The target was a DUF3263 domain-containing protein from Pseudoclavibacter alba.

Target sequence: MELEQIIDVEHRFPRHSNRKSEHLRRMYGVSARRYYYELGRALDDGSMECVEPVLAHHLVRLRERRAEARQERRALRGRDPFLTHF

Starting binder sequence: SELERRVRELDEEDEALIRALSRERRELFRRVEEAERRAEEARGRDRAAYDEANREINELFDQILDVAVRIFLIKKRMARRHRRLAAALAQ

The two are predicted to dock like this:
């Protein structure tokens, strides 16, 4: 897969899911396992250096957003429900 | 020089981290293969077993992505360090 295609897939499907696997199969003819192998190879080989600011930043932000969402759910469990509406 | 020695020390530490993360990535792929076999064995026969195996597969791929990004960031930090060293030696 081309690097731009990998970027598009990661923007569209930030988490792995059955829908992401089906999209990869339908659009690119690749298994999810093959996809993540190619993604890892591109990162390892420095091929991402040509587009690295966009992809690396995006992937780091996705990890951060998932971590923030988990923390927010924990915080809401301990809050007065009235305050969480504001 | 002392700067060159310090850079080598930091590189050795980062390379060790990359080796450990690479071993973790290989193990995660192995676990995906096992979970895929369980999902296929259960498909059409045991809905609960299928759903559990599939959930594990999805979680493992998210972990593979996380490990790949961590390796990438370490390599970027090493490359930045080497550029700074080269600039310092050119003066």

All structures and outcomes here were computed predictions, and none was measured in a lab.

## Trial 1: F61A/I71P/F72L

All three edits fell on binder helix 2. F61 had rested against target H16, A32, R33 and Y36, I71 had grazed target D44, and F72 had lain against target L43, M48, E52 and A56. The set was predicted to be severely damaging relative to the parent (the best design so far, here the starting binder). The variant could not be placed reliably on the target. Removing the aromatic rings and putting proline inside a helix could each have contributed.

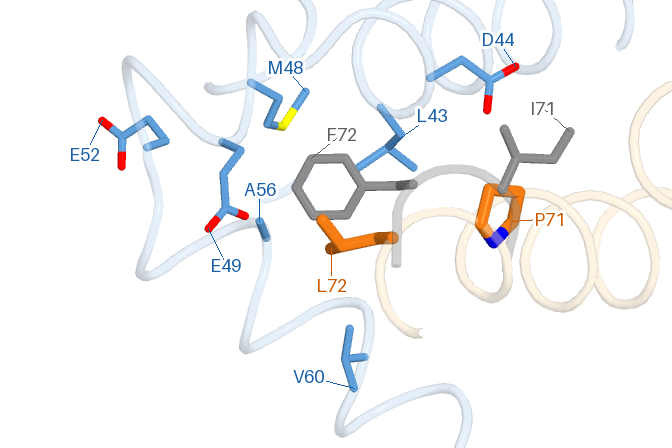
Binder edits F72L/I71P near target L43, D44, M48 and E52, with old side chains gray, new ones orange and target residues blue. Only one of the repeated predictions is pictured each time, with dashes for its possible hydrogen bonds; some don't hold up in repeat predictions, and the text doesn't count them.

## Trial 2: E33A/E36K/D62E

On helix 1, binder E33 and E36 had formed salt bridges with target R33. On helix 2, D62 had hydrogen-bonded to the backbone of target H16 and paired with target R66. These edits were predicted to be highly damaging and were dropped. No dependable binding mode emerged, possibly because target R33 lost its acidic partners and faced a lysine instead.

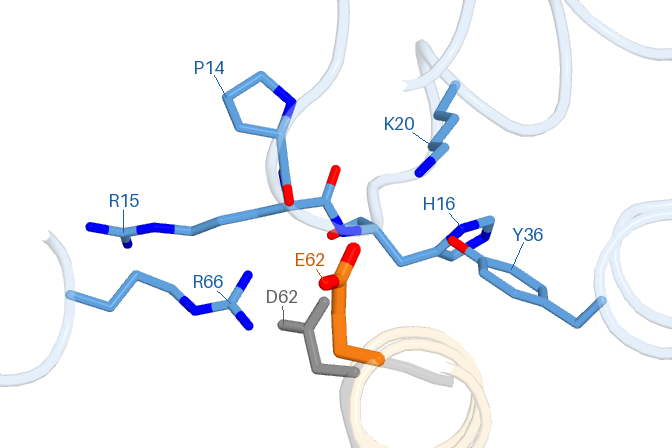
Binder D62E, overlaid on the parent's pose, near target R15, H16 and R66.

## Trial 3: E52A/V69A

On binder helix 2, E52 had made no lasting target contact, while V69 had leaned on target L59. The pair was predicted to be advantageous and became the parent. The binder shifted, bringing A69 against target H58, L65 against target Y36 and H58, and F72 against target L55. A smaller residue at 69 may have let the helix settle more snugly, although V69A was not tested alone.

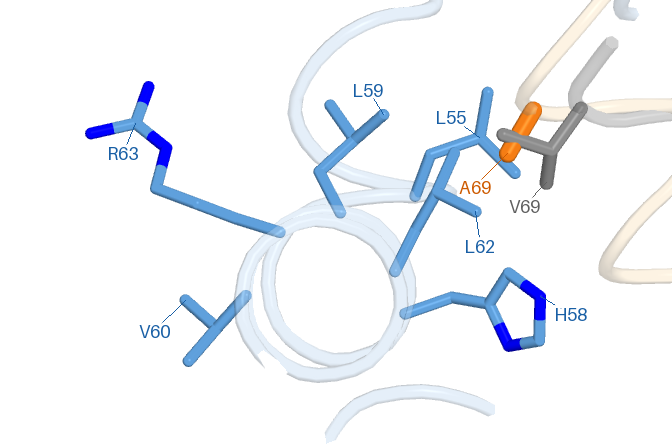
Binder V69A among target L55, H58, L59 and L62.

## Trial 4: E36Y/N54F/A68N

Binder E36 had paired with target R33, N54 on helix 2 had hydrogen-bonded to target N18, and A68 had brushed target L43 and L55. Predicted to be severely damaging, the combination was discarded. Its position on the target was uncertain. Plausible costs included trading polar partners for bulky rings and setting a polar amide beside leucines.

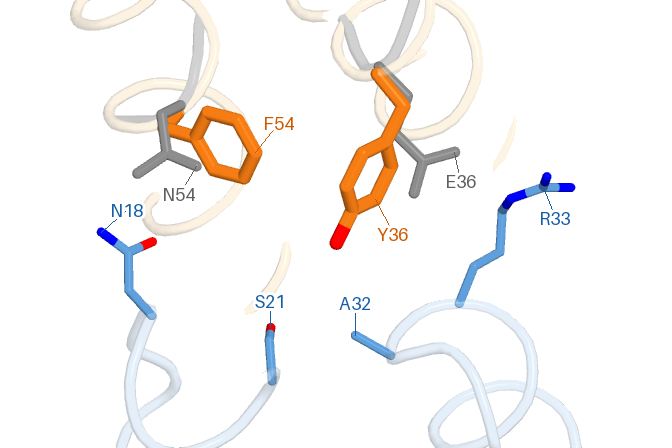
Binder E36Y/N54F, overlaid on the parent's pose, with target N18, S21, A32 and R33.

## Trial 5: R25E/D66Y/R70V

Binder R25, on helix 1, had formed a salt bridge with target D44. D66 had made a backbone hydrogen bond to target H58 and a salt bridge with target R65. R70 had touched target L62, close to the like charge of target R66. The edits were predicted to be very damaging, so the parent stayed. No reliable complex was found. Reversing the charge opposite target D44 and removing the acid opposite target R65 were both likely liabilities.

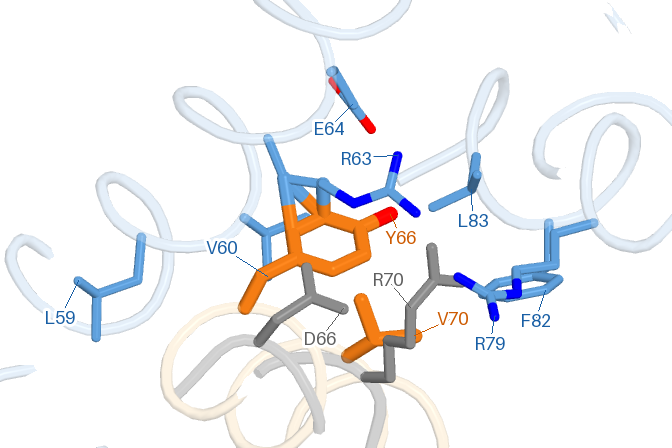
Binder D66Y/R70V with target L59, R63, F82 and L83.

## Trial 6: R25L/R70K

Binder R25, the partner of target D44, became leucine, and R70, beside target L62 and R66, became lysine. This pair was predicted to be strongly damaging and was not kept. L25 held no steady contact, K70 lay against target L62 and F82, and binder F29 lost its packing with target R33. Since lysine preserved the charge at 70, the missing salt bridge at 25 seemed the likelier cause.

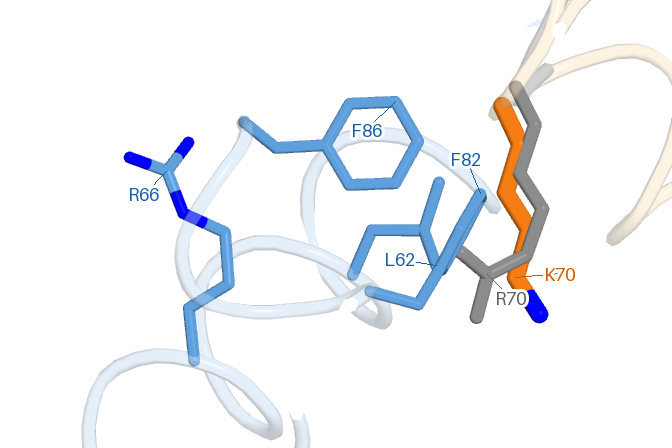
Binder R70K near target L62, R66, F82 and F86.

## Trial 7: F61W/D66E

Binder F61 had nestled among target H16, A32, R33 and Y36, and D66 had engaged target H58 and R65. Both edits kept the chemical class and added size. Together they were predicted to be severely damaging, and the parent was retained. The variant had no trustworthy placement. Tryptophan may have overfilled the site, or the longer acid may have missed its partners.

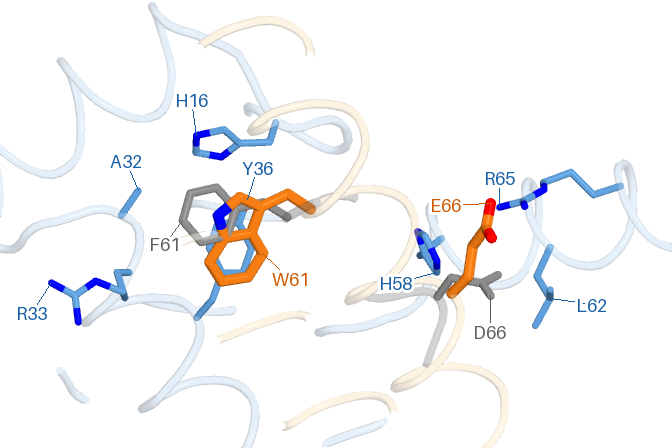
Binder F61W/D66E, overlaid on the parent's pose, with target H16, Y36, H58 and R65.

## Trial 8: L10F/D62E/R70W

Binder L10, on helix 1, had no stable target contact. D62 had paired with target R15 and bonded to the backbone of target H16, while R70 had sat against target L62 near target R66. The set was predicted to be advantageous, and all three edits entered the parent.

F10 stayed out of the interface, E62 kept the backbone bond and lay along target R15, and W70 only grazed target L62. Binder D66 gained a hydrogen bond to target H58, while N58 lost contact with target S17. Relief of repulsion near target R66 may have helped, but no edit was isolated. The presence of D62E here suggested that the helix 1 edits had been the problem in trial 2.

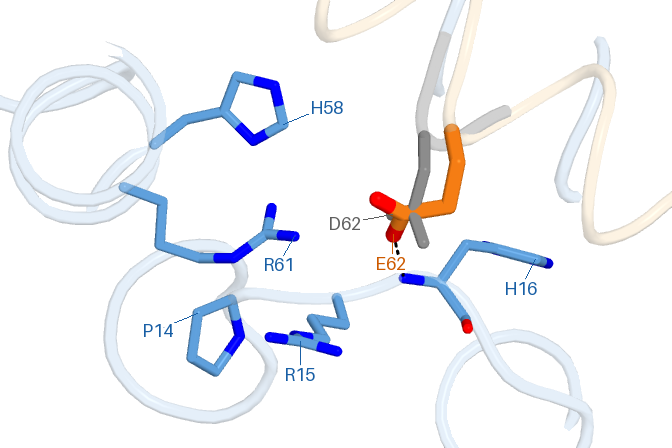
Binder D62E beside target P14, R15, H16 and H58.

## Trial 9: E41R/R47D/Q63E

Binder E41 on helix 1, and R47 and Q63 on helix 2, had all lacked steady target contacts. The edits were predicted to be tolerated, with essentially no change, and were not carried forward. The new residues did not engage the target either, which probably explained why even charge reversals mattered so little.

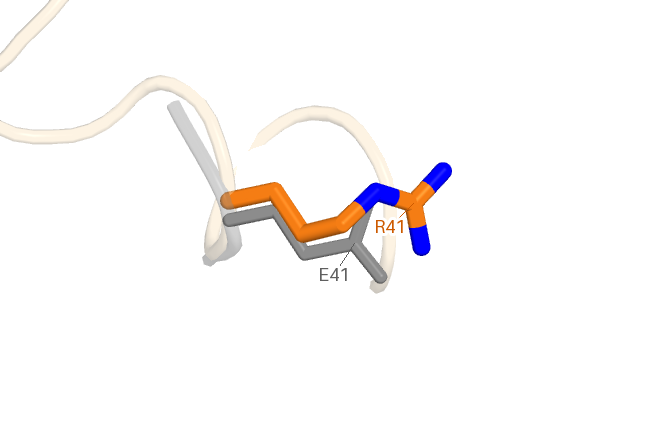
Binder E41R, with no target residue near enough to draw.

## Trial 10: D66P/F72W

Binder D66 had bonded to target H58 and R65, and F72 had packed among target M48, V51, E52, L55 and L59. The prediction was that these edits were highly damaging, and both were dropped. No convincing pose remained. Proline would remove the acid and could distort helix 2, while tryptophan may have been too large for the site.

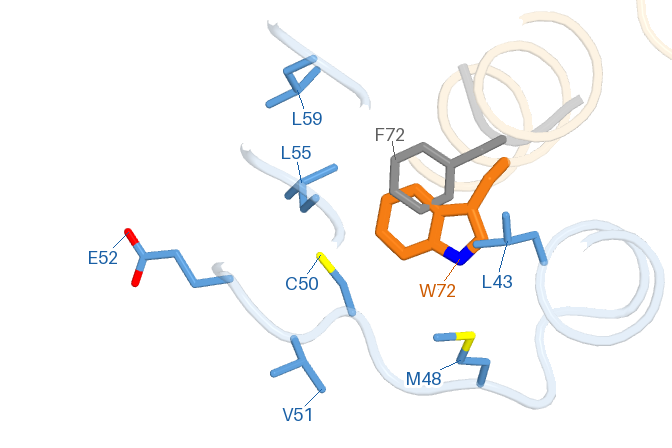
Binder F72W with target M48, V51, E52, L55 and L59.

## Trial 11: R6A/A69P

Binder R6, on helix 1, had made no persistent contact, and A69 had lightly touched target L55, H58, L59 and L62. The pair was predicted to be severely damaging and was set aside. P69 met target H58 in a shifted pose. Binder N58 gained a hydrogen bond to target H16, as did K75 to the backbone of target D44. However, binder L65 lost its packing and D66 a hydrogen bond with target H58, and F72 left target E52. Proline probably strained the helix in the middle of the interface.

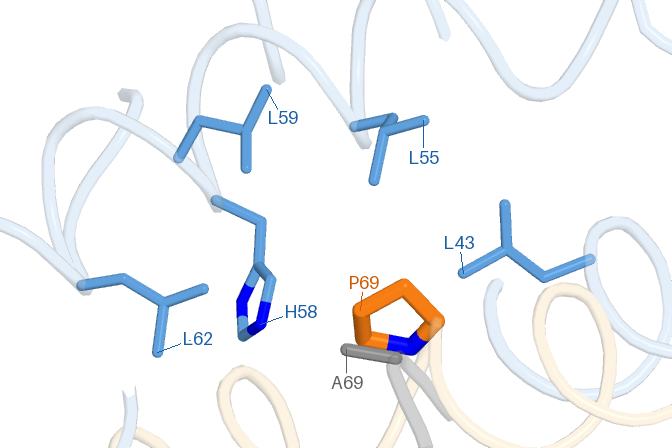
Binder A69P near target L55, H58, L59 and L62.

## Trial 12: E41R/Q63E/M78I

Binder E41, Q63 and M78, the last further along helix 2, had no regular partners on the target. Predicted to be tolerated but neutral, the edits left the parent in place. The replacements also made no steady contacts, consistent with these positions lying outside the interface.

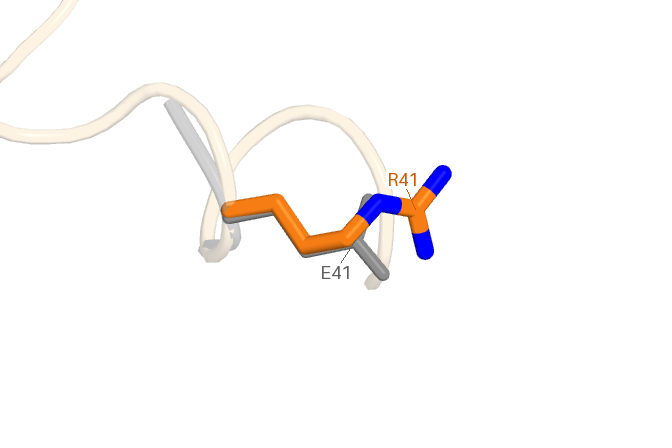
Binder E41R, with no target residue within drawing distance.

## Trial 13: F72Y/K75R

Binder F72 had occupied the patch around target M48, V51, E52, L55 and L59, while K75 had skimmed target L43, D44 and M48. The edits were predicted to be damaging and were not adopted. Y72 kept the packing and added a hydrogen bond to target E52, and R75 formed a salt bridge with target D44. These contacts did not explain the result, though partly burying a hydroxyl may have carried a cost.

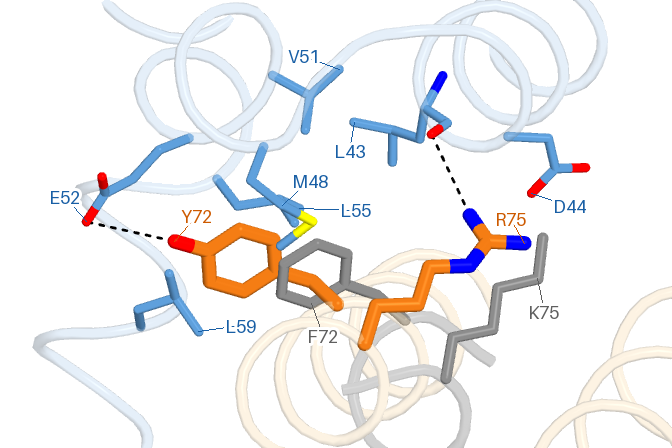
Binder F72Y/K75R with target D44, M48, E52 and L55.

## Trial 14: R6I/E62K/D66V

Binder R6 had no steady partner, E62 had contacted target R15 and H16, and D66 had bonded to target H58 and R65. This combination was predicted to be very damaging, and the parent stood. I6 remained uninvolved. K62 touched target H16 but brought positive charge near target R15, and V66 only brushed target H58 and L62. Repulsion and lost polar bonds probably outweighed a new hydrogen bond from binder N58 to target H16.

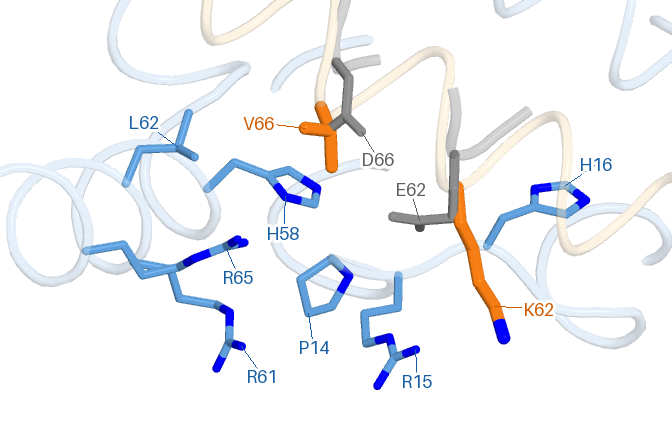
Binder E62K/D66V near target R15, H16, H58 and R65.

## Trial 15: D66H/A68L

Binder D66 had held target H58 and R65, and A68 had made glancing contact with target L43 and L55. The pair was predicted to be damaging and was left out. H66 rested on target L62, and L68 reached target L39, G40 and L43. Binder I71 and F72 also gained packing with target L43, and N58 with target S17. The extra packing apparently could not replace the aspartate's polar bonds, though L68 might itself have been unfavorable.

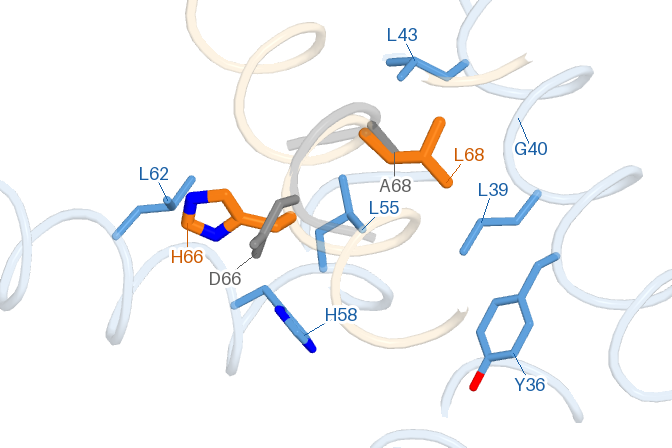
Binder A68L/D66H with target L39, G40, L43, H58 and L62.

## Trial 16: E33D/L73R/R84K

Binder E33 had both packed and paired with target R33. On helix 2, L73 had lain against target L59 and R84 had grazed target L83. In the prediction these edits were damaging, so none was kept. D33 retained the salt bridge, R73 approached the like charge of target R66, and K84 had no steady contact. The pose moved, bringing binder I71, F72 and K75 to target L43 and breaking the bridge between binder E36 and target R33. Charge at a hydrophobic position and the shorter acid could both have contributed.

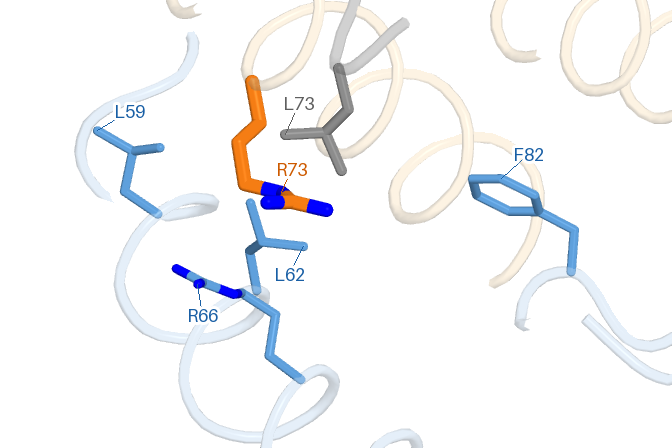
Binder L73R near target L59, L62, R66 and F82.

## The final design and what the target wanted

The best design came from trial 8 and carried L10F/E52A/D62E/V69A/R70W. It was predicted to be far better than the start, with a confidently modelled interface.

Final binder sequence: SELERRVREFDEEDEALIRALSRERRELFRRVEEAERRAEEARGRDRAAYDAANREINELFEQILDVAAWIFLIKKRMARRHRRLAAALAQ

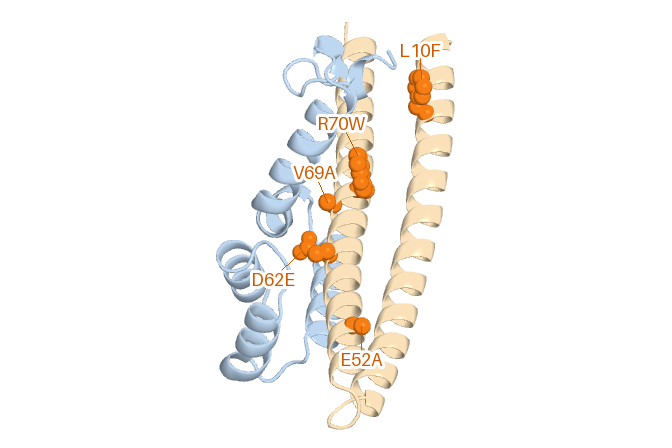
The whole final complex, with the target pale blue, the binder pale orange and side chains that differ from the start as orange spheres.

Every trial combined edits, so preferences at single positions remained inferences. The predictions favored a closely fitted hydrophobic face: binder F29, F61 and L65 around target Y36, and binder F72 and L73 on the patch spanning target M48 to L59. They favored phenylalanine at binder 61 and 72, a small alanine at 69, and tryptophan in place of arginine at 70.

Around that face they favored complementary charges: binder R25 opposite target D44, glutamates at 33 and 36 opposite target R33, an acid at 62 beside target R15 and H16, and aspartate at 66 for target H58 and R65. Binder N54 and N58 also bonded to target N18, and binder K76 paired with target E52. Binder positions 41, 47, 63 and 78 tolerated the edits tried.

The predictions argued against proline within helix 2, resizing the rings at binder 61 and 72, removing the charges at 25 and 66, and placing positive side chains near the target's arginines.